Side-chain swaps in a minibinder against a Coriobacteriales flavodoxin-like protein

The starting design was a helical minibinder of 63 residues, modelled with its first and third helices against a flavodoxin-like fold domain-containing protein from Coriobacteriales. All structures and binding effects described here were computed rather than measured, and may be mistaken.

Target sequence: MAAPILVIVAHPDLAGASRVHKRWVEELARHADEFEVRDLYALYPGGTLDEVAVATERAALEEHGTVVFQFPVYWYSAPALLRTWTDEVYGFGWAYGGETAAPGEPGRALAGKHFAVAMSAGDIEANYCAEGTVGFTPSEVIVPFRATANYVGATCEPEPFALFGTENGLTDEELERSAAAYVSWLRGLPRG

Starting design: MTAQERERRRITEALVDILTRRNGRAYRPRIRRLVEELMRANPNATPAEVFAFAELVEEELAR

Here is the predicted structure of the unmutated complex.
Amino acid sequence: MAAPILVIVAHPDLAGASRVHKRWVEELARHADEFEVRDLYALYPGGTLDEVAVATERAALEEHGTVVFQFPVYWYSAPALLRTWTDEVYGFGWAYGGETAAPGEPGRALAGKHFAVAMSAGDIEANYCAEGTVGFTPSEVIVPFRATANYVGATCEPEPFALFGTENGLTDEELERSAAAYVSWLRGLPRG
Amino acid sequence: MTAQERERRRITEALVDILTRRNGRAYRPRIRRLVEELMRANPNATPAEVFAFAELVEEELAR
């Protein structure tokens, strides 16, 4: 049986102010044999990772072939802690720096894995295109994740799973449908 | 194994490995014993609280 998909959640107030991401995590928890959730803001409320934390995160990544970053879009990117996590965890000699190493070895620890993005956006989908007010497609918004995966020898799902219009009258029914759709989408991802 | 059990195992091994590197290979059995005792004594500690066990173990080693 394949290892669970690792879902790294970055929401600064998941238990409190989060409507979408709390509901998505609750749905994933109903399928704990398929999905493992890491809530970064709960794990690292001080906003930094020490040496033990970095080793813990690397161990979690090593145990999974498919990794999903789940977050609300903040200024067309992820909340800040996901950037800090990436900067600290994807270190020289572990994630990169071993160009001739076999996948999974020091300097190539992420090689061969598959990454994906699951995101929510306050704005409506119609604005995420060249002619819309955002000016870029959802796939273009996640280019930093796609490029990072390429650099470390991994692959990245080119289209994010996305729920738009969360600040534009999102109904409970729409939210429930999104949770079911999210599980469906996750089940369809390549296993790394 | 539950997600909680996997996480506690990861942190246990990270603590043992990092503390061994800091204090020397000869300390590894004692470090493991101390870490495992703290984990057993605190079955409901959050991961954030468990990360702080490193300081407790180092204080004990310094005695």

Target residues are labelled as such throughout; all others belong to the binder. Helix 1 formed salt bridges from R6 to target E36, E7 to target R38, R10 to target E36 and E63, and both R21 and R22 to target E51. Between these charged groups, A14, L15 and I18 covered a patch formed by target E51, V52 and A55. On helix 3, P47 rested against target L43, and F51 against target Y44, V52 and A53. Each variant was made from, and compared with, the best design so far, called the incumbent.

R10Y/F51W was predicted to bind far worse than the starting design. R10 had supplied its salt bridges and a hydrogen bond to target H64, while F51 had covered a largely nonpolar surface. The variant could not be placed reliably, and either the lost charge or the larger ring at position 51 may have been responsible.

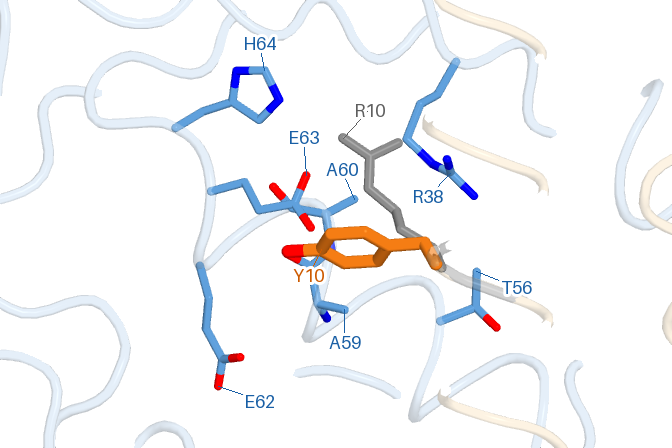
R10Y is overlaid on the earlier pose, with the old side chain gray, the new one orange, and nearby target residues, including R38, E63 and H64, blue. Only one of the repeated predictions is pictured each time, with dashes for its possible hydrogen bonds; only those that persist from model to model count as bonds in the text.

With I18Y, predicted binding was much weaker. I18 had fitted against target E51, V52 and A55, and no dependable pose emerged with tyrosine. Its long aromatic side chain may have been too bulky for that space.

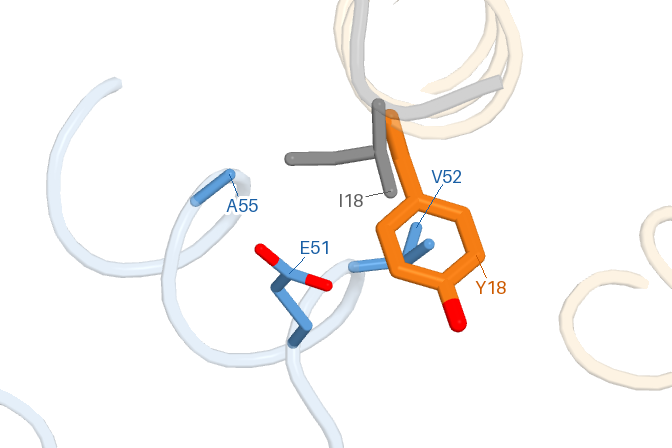
I18Y is overlaid on the earlier pose beside target E51, V52 and A55.

The swaps R6K/A14M were predicted to be very damaging, and left the binder's placement uncertain. Lysine kept the charge but may have reached target E36 less well, while methionine may have crowded target A55, where alanine had sat. The two effects could not be separated.

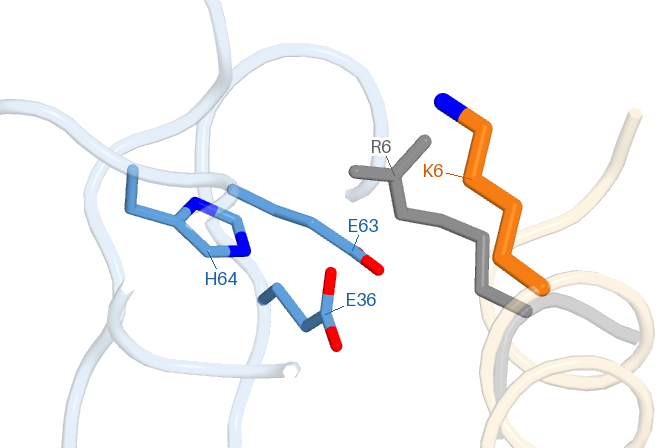
R6K is overlaid on the earlier pose near target E36, E63 and H64.

A54L was predicted to strengthen binding greatly, and this variant became the incumbent. A54, on helix 3, had made no lasting contact, whereas leucine reached target V52, probably burying more of that nonpolar side chain. The surrounding interface also shifted: F51 gained target D50 and lost target Y44, I18 left target A55, and P47 left target L43.

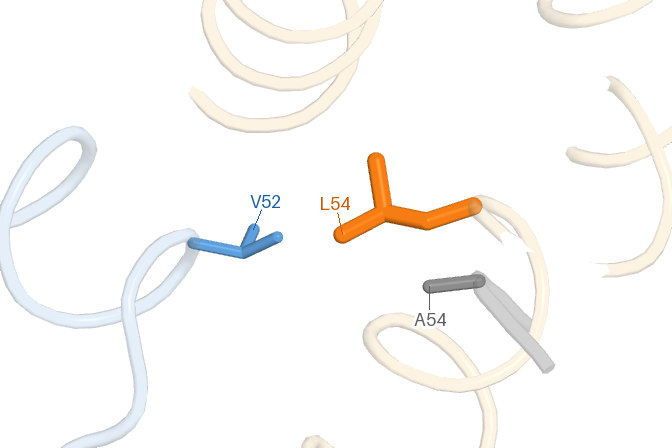
A54L is shown with target V52.

For E7I, the predicted effect was strongly negative. E7 had paired with target R38, a salt bridge that isoleucine cannot form. No reliable complex was obtained, suggesting that this basic spot on a mostly acidic surface needed an acidic partner.

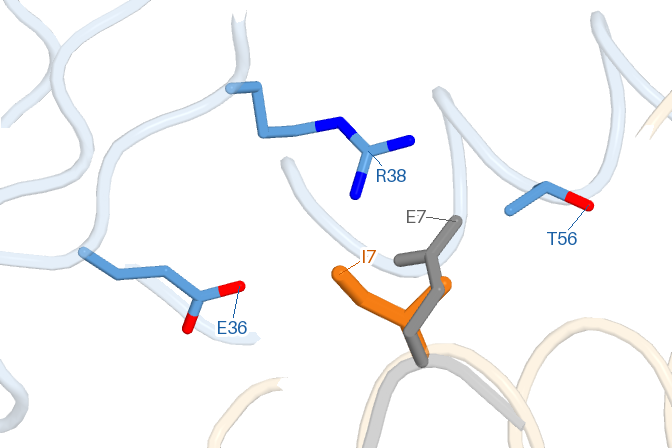
E7I is overlaid on the earlier pose near target E36, R38 and T56.

R10Q/L54P was predicted to weaken binding severely, and gave no trustworthy pose. Neutral glutamine could not replace the salt bridges to target E36 and E63. Proline removed the leucine that had met target V52 and may also have distorted helix 3, so either swap could have sufficed.

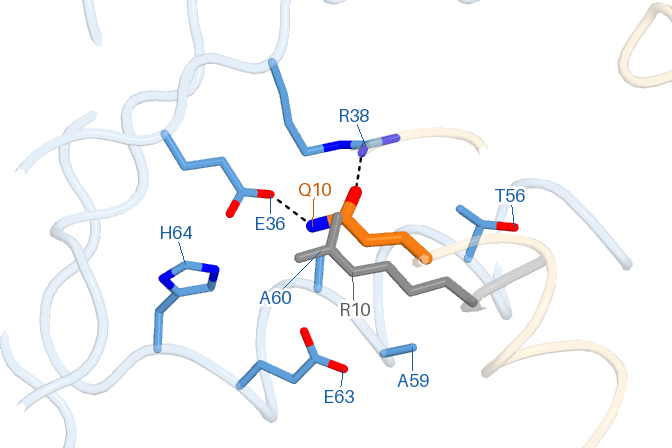
R10Q is shown with surrounding target residues, including E36, R38 and E63.

Predicted binding was far weaker with R6N. The arginine had bridged to target E36, but the short, neutral asparagine made no persistent contact. Because this swap stood alone, it pointed to the value of a long, positive side chain here.

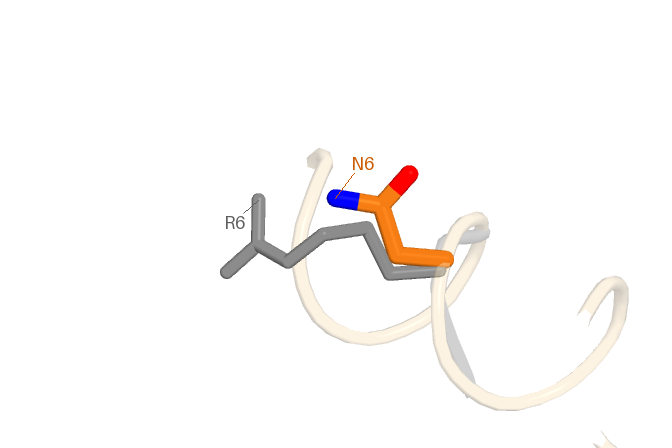
R6N is shown with the old binder overlaid on the new pose and no target residue near enough to draw.

E7D/R25E was predicted to be advantageous, and both swaps were carried forward. D7 kept the salt bridge to target R38 with a shorter side chain, while position 25, on helix 2, had no stable target contact before or after. The contacts therefore did not explain the gain, and neither swap could be credited alone.

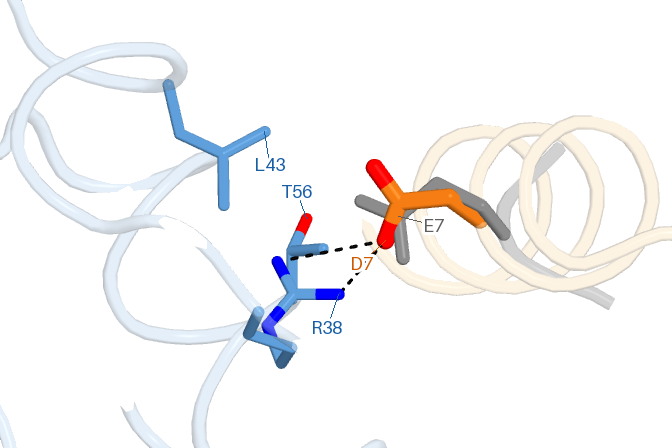
E7D is shown with target R38, L43 and T56.

The L15Y variant was predicted to bind much worse than the new incumbent. Tyrosine still lay against target V52, as leucine had, so contact alone was not enough. Its rigid ring and polar hydroxyl may have fitted the patch poorly.

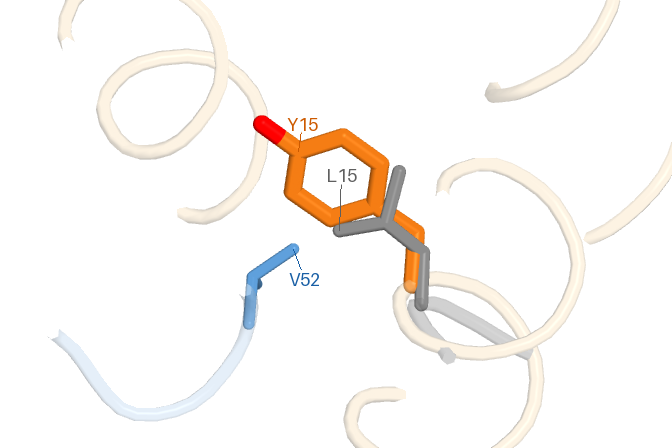
L15Y is shown beside target V52.

L15N had a large negative predicted effect. Asparagine also stayed in contact with target V52, but offered a polar amide to a nonpolar surface. Together, the two swaps suggested that position 15 favored both the shape and the hydrocarbon character of leucine.

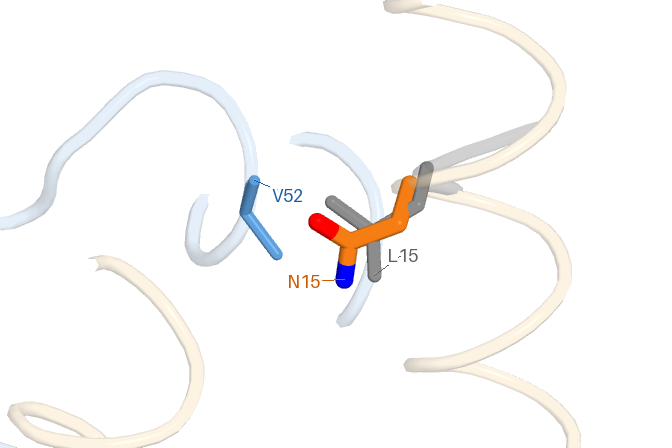
L15N is shown beside target V52.

A14F/F51S was predicted to be highly damaging. In the incumbent, A14 had rested on target A55 and F51 on target D50, but the variant found no convincing position. Crowding at position 14 and loss of aromatic surface at position 51 were both plausible causes.

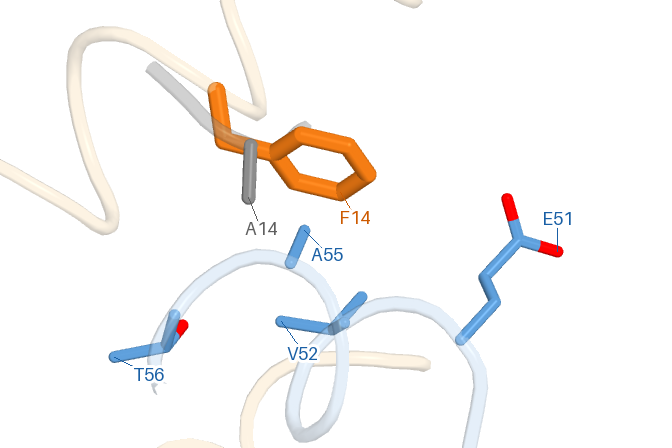
A14F is shown with target E51, V52, A55 and T56.

With D7R/R21E, predicted binding was far weaker, and the pose was unresolved. D7 had paired with target R38, and R21 with target E51. Reversing both charges would have set like against like at each site, presumably turning attraction into repulsion.

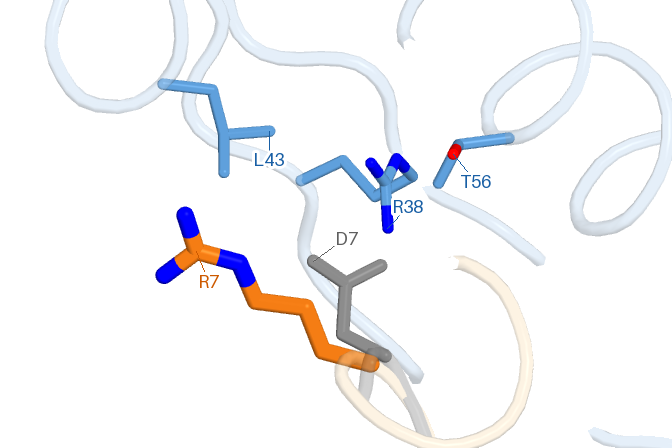
D7R is overlaid on the earlier pose near target R38, L43 and T56.

R10W/I18R was predicted to weaken binding greatly. Tryptophan removed the charge that had engaged target E36 and E63, while arginine put a long, charged group where I18 had touched target E51 and V52. Either change may have mattered, and no reliable pose was available to show new contacts.

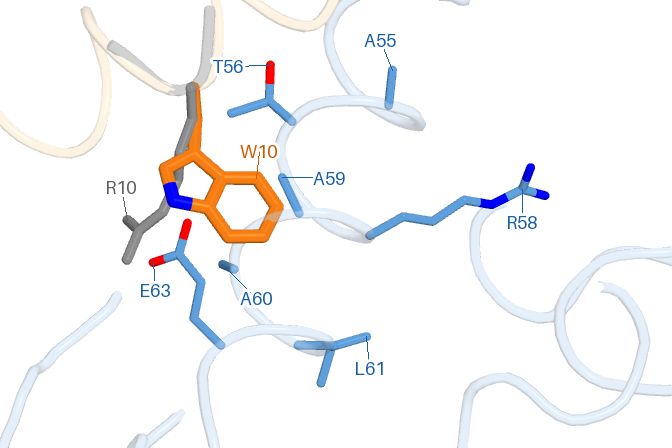
R10W is overlaid on the earlier pose among target residues including T56, A59, A60 and E63.

A14I/L54H was predicted to bind far worse, and its position on the target was uncertain. Branched isoleucine may have been too large beside target A55, and the more polar histidine may have suited target V52 less well than leucine had.

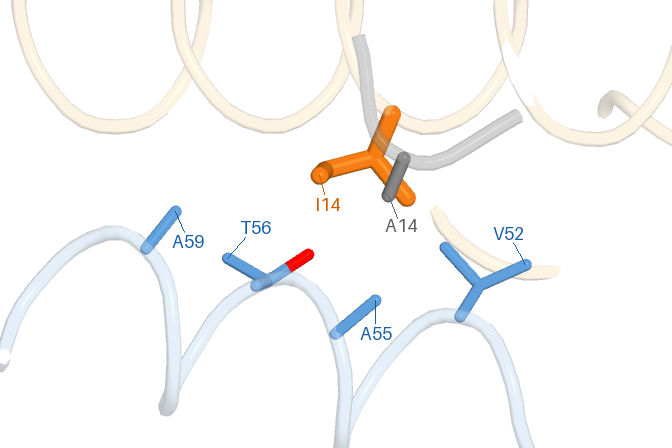
A14I is shown with target V52, A55, T56 and A59.

For R8A/V50A, the predicted effect was positive, and the variant became the incumbent. Position 8 had no regular target contact as either residue, and position 50 only grazed target V52 in both designs. Elsewhere, R10 gained contact with target T56, and P47 with target V52 and A53. The smaller side chains may have let the binder settle differently, although neither swap was tested alone.

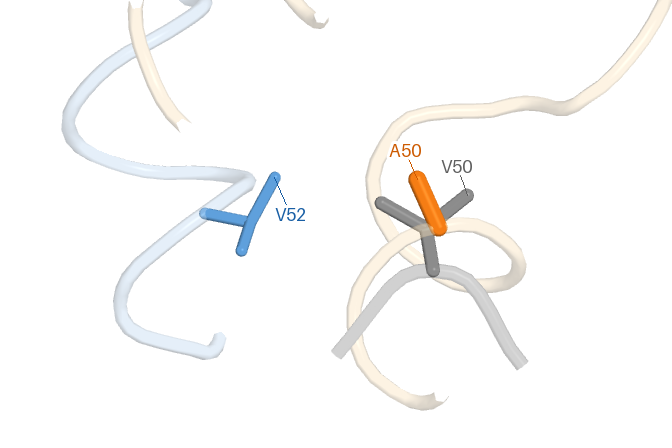
V50A is shown beside target V52.

T20A/N44D was predicted to be tolerated, with binding about unchanged, and the incumbent was retained. Neither position 20, on helix 1, nor position 44, in a loop, engaged the target consistently before or after, which may explain the lack of effect.

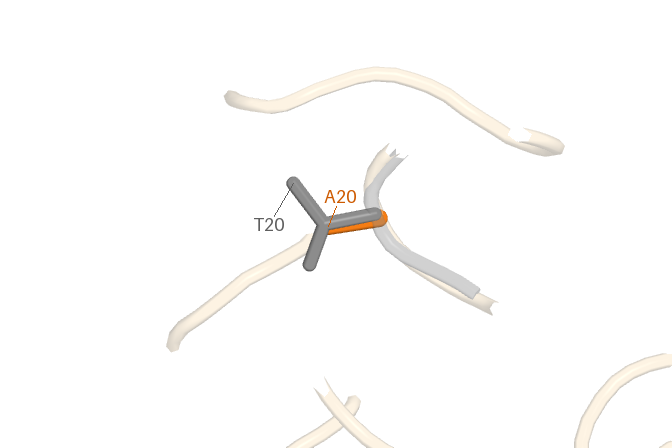
T20A is shown with no target residue close enough to draw.

With A14W/L54V, predicted binding was much weaker, and no dependable complex emerged. A14 had lightly brushed target V52, A55 and T56, probably leaving too little room for tryptophan. The shorter valine may also have lost the reach that had brought L54 to target V52.

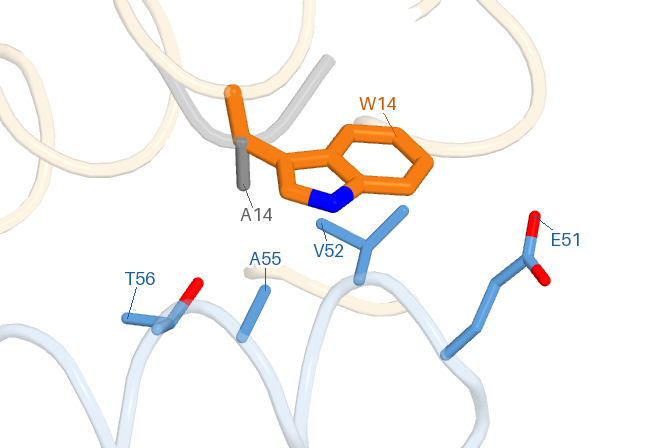
A14W is shown with target E51, V52, A55 and T56.

The best design overall carried E7D/R8A/R25E/V50A/A54L. It was predicted to bind far better than the starting design, with a confidently modelled interface.

Final design: MTAQERDARRITEALVDILTRRNGEAYRPRIRRLVEELMRANPNATPAEAFAFLELVEEELAR

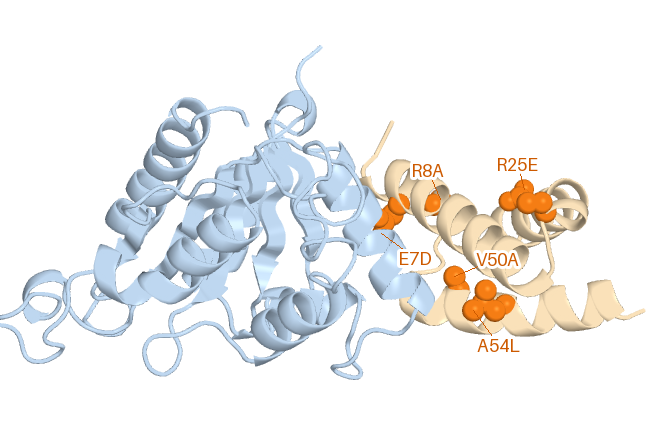
The final complex is shown with the target pale blue, the binder pale orange, and the side chains that differ from the start as orange spheres.

The predictions favored nonpolar packing around target V52, flanked by complementary charges. L15, I18, P47, F51 and L54 surrounded that valine in the final model, and leucine at position 54 gave the only gain traceable to a single swap. Along helix 1, R6 and R10 paired with target E36, R9 and R10 with target E63, R21 and R22 with target E51, and D7 with target R38. The preferred pattern was thus arginine opposite the target's glutamates, an acid at position 7, medium-sized aliphatic side chains at positions 15, 18 and 54, and probably alanine at 14 and phenylalanine at 51. Single swaps argued for avoiding loss of charge at position 6 or 7, tyrosine at 15 or 18, and a polar amide at 15. Enlarging A14, reversing the charge of R21, and replacing R10, F51 or L54 were also disfavored in the predictions, although these were only tested alongside another swap.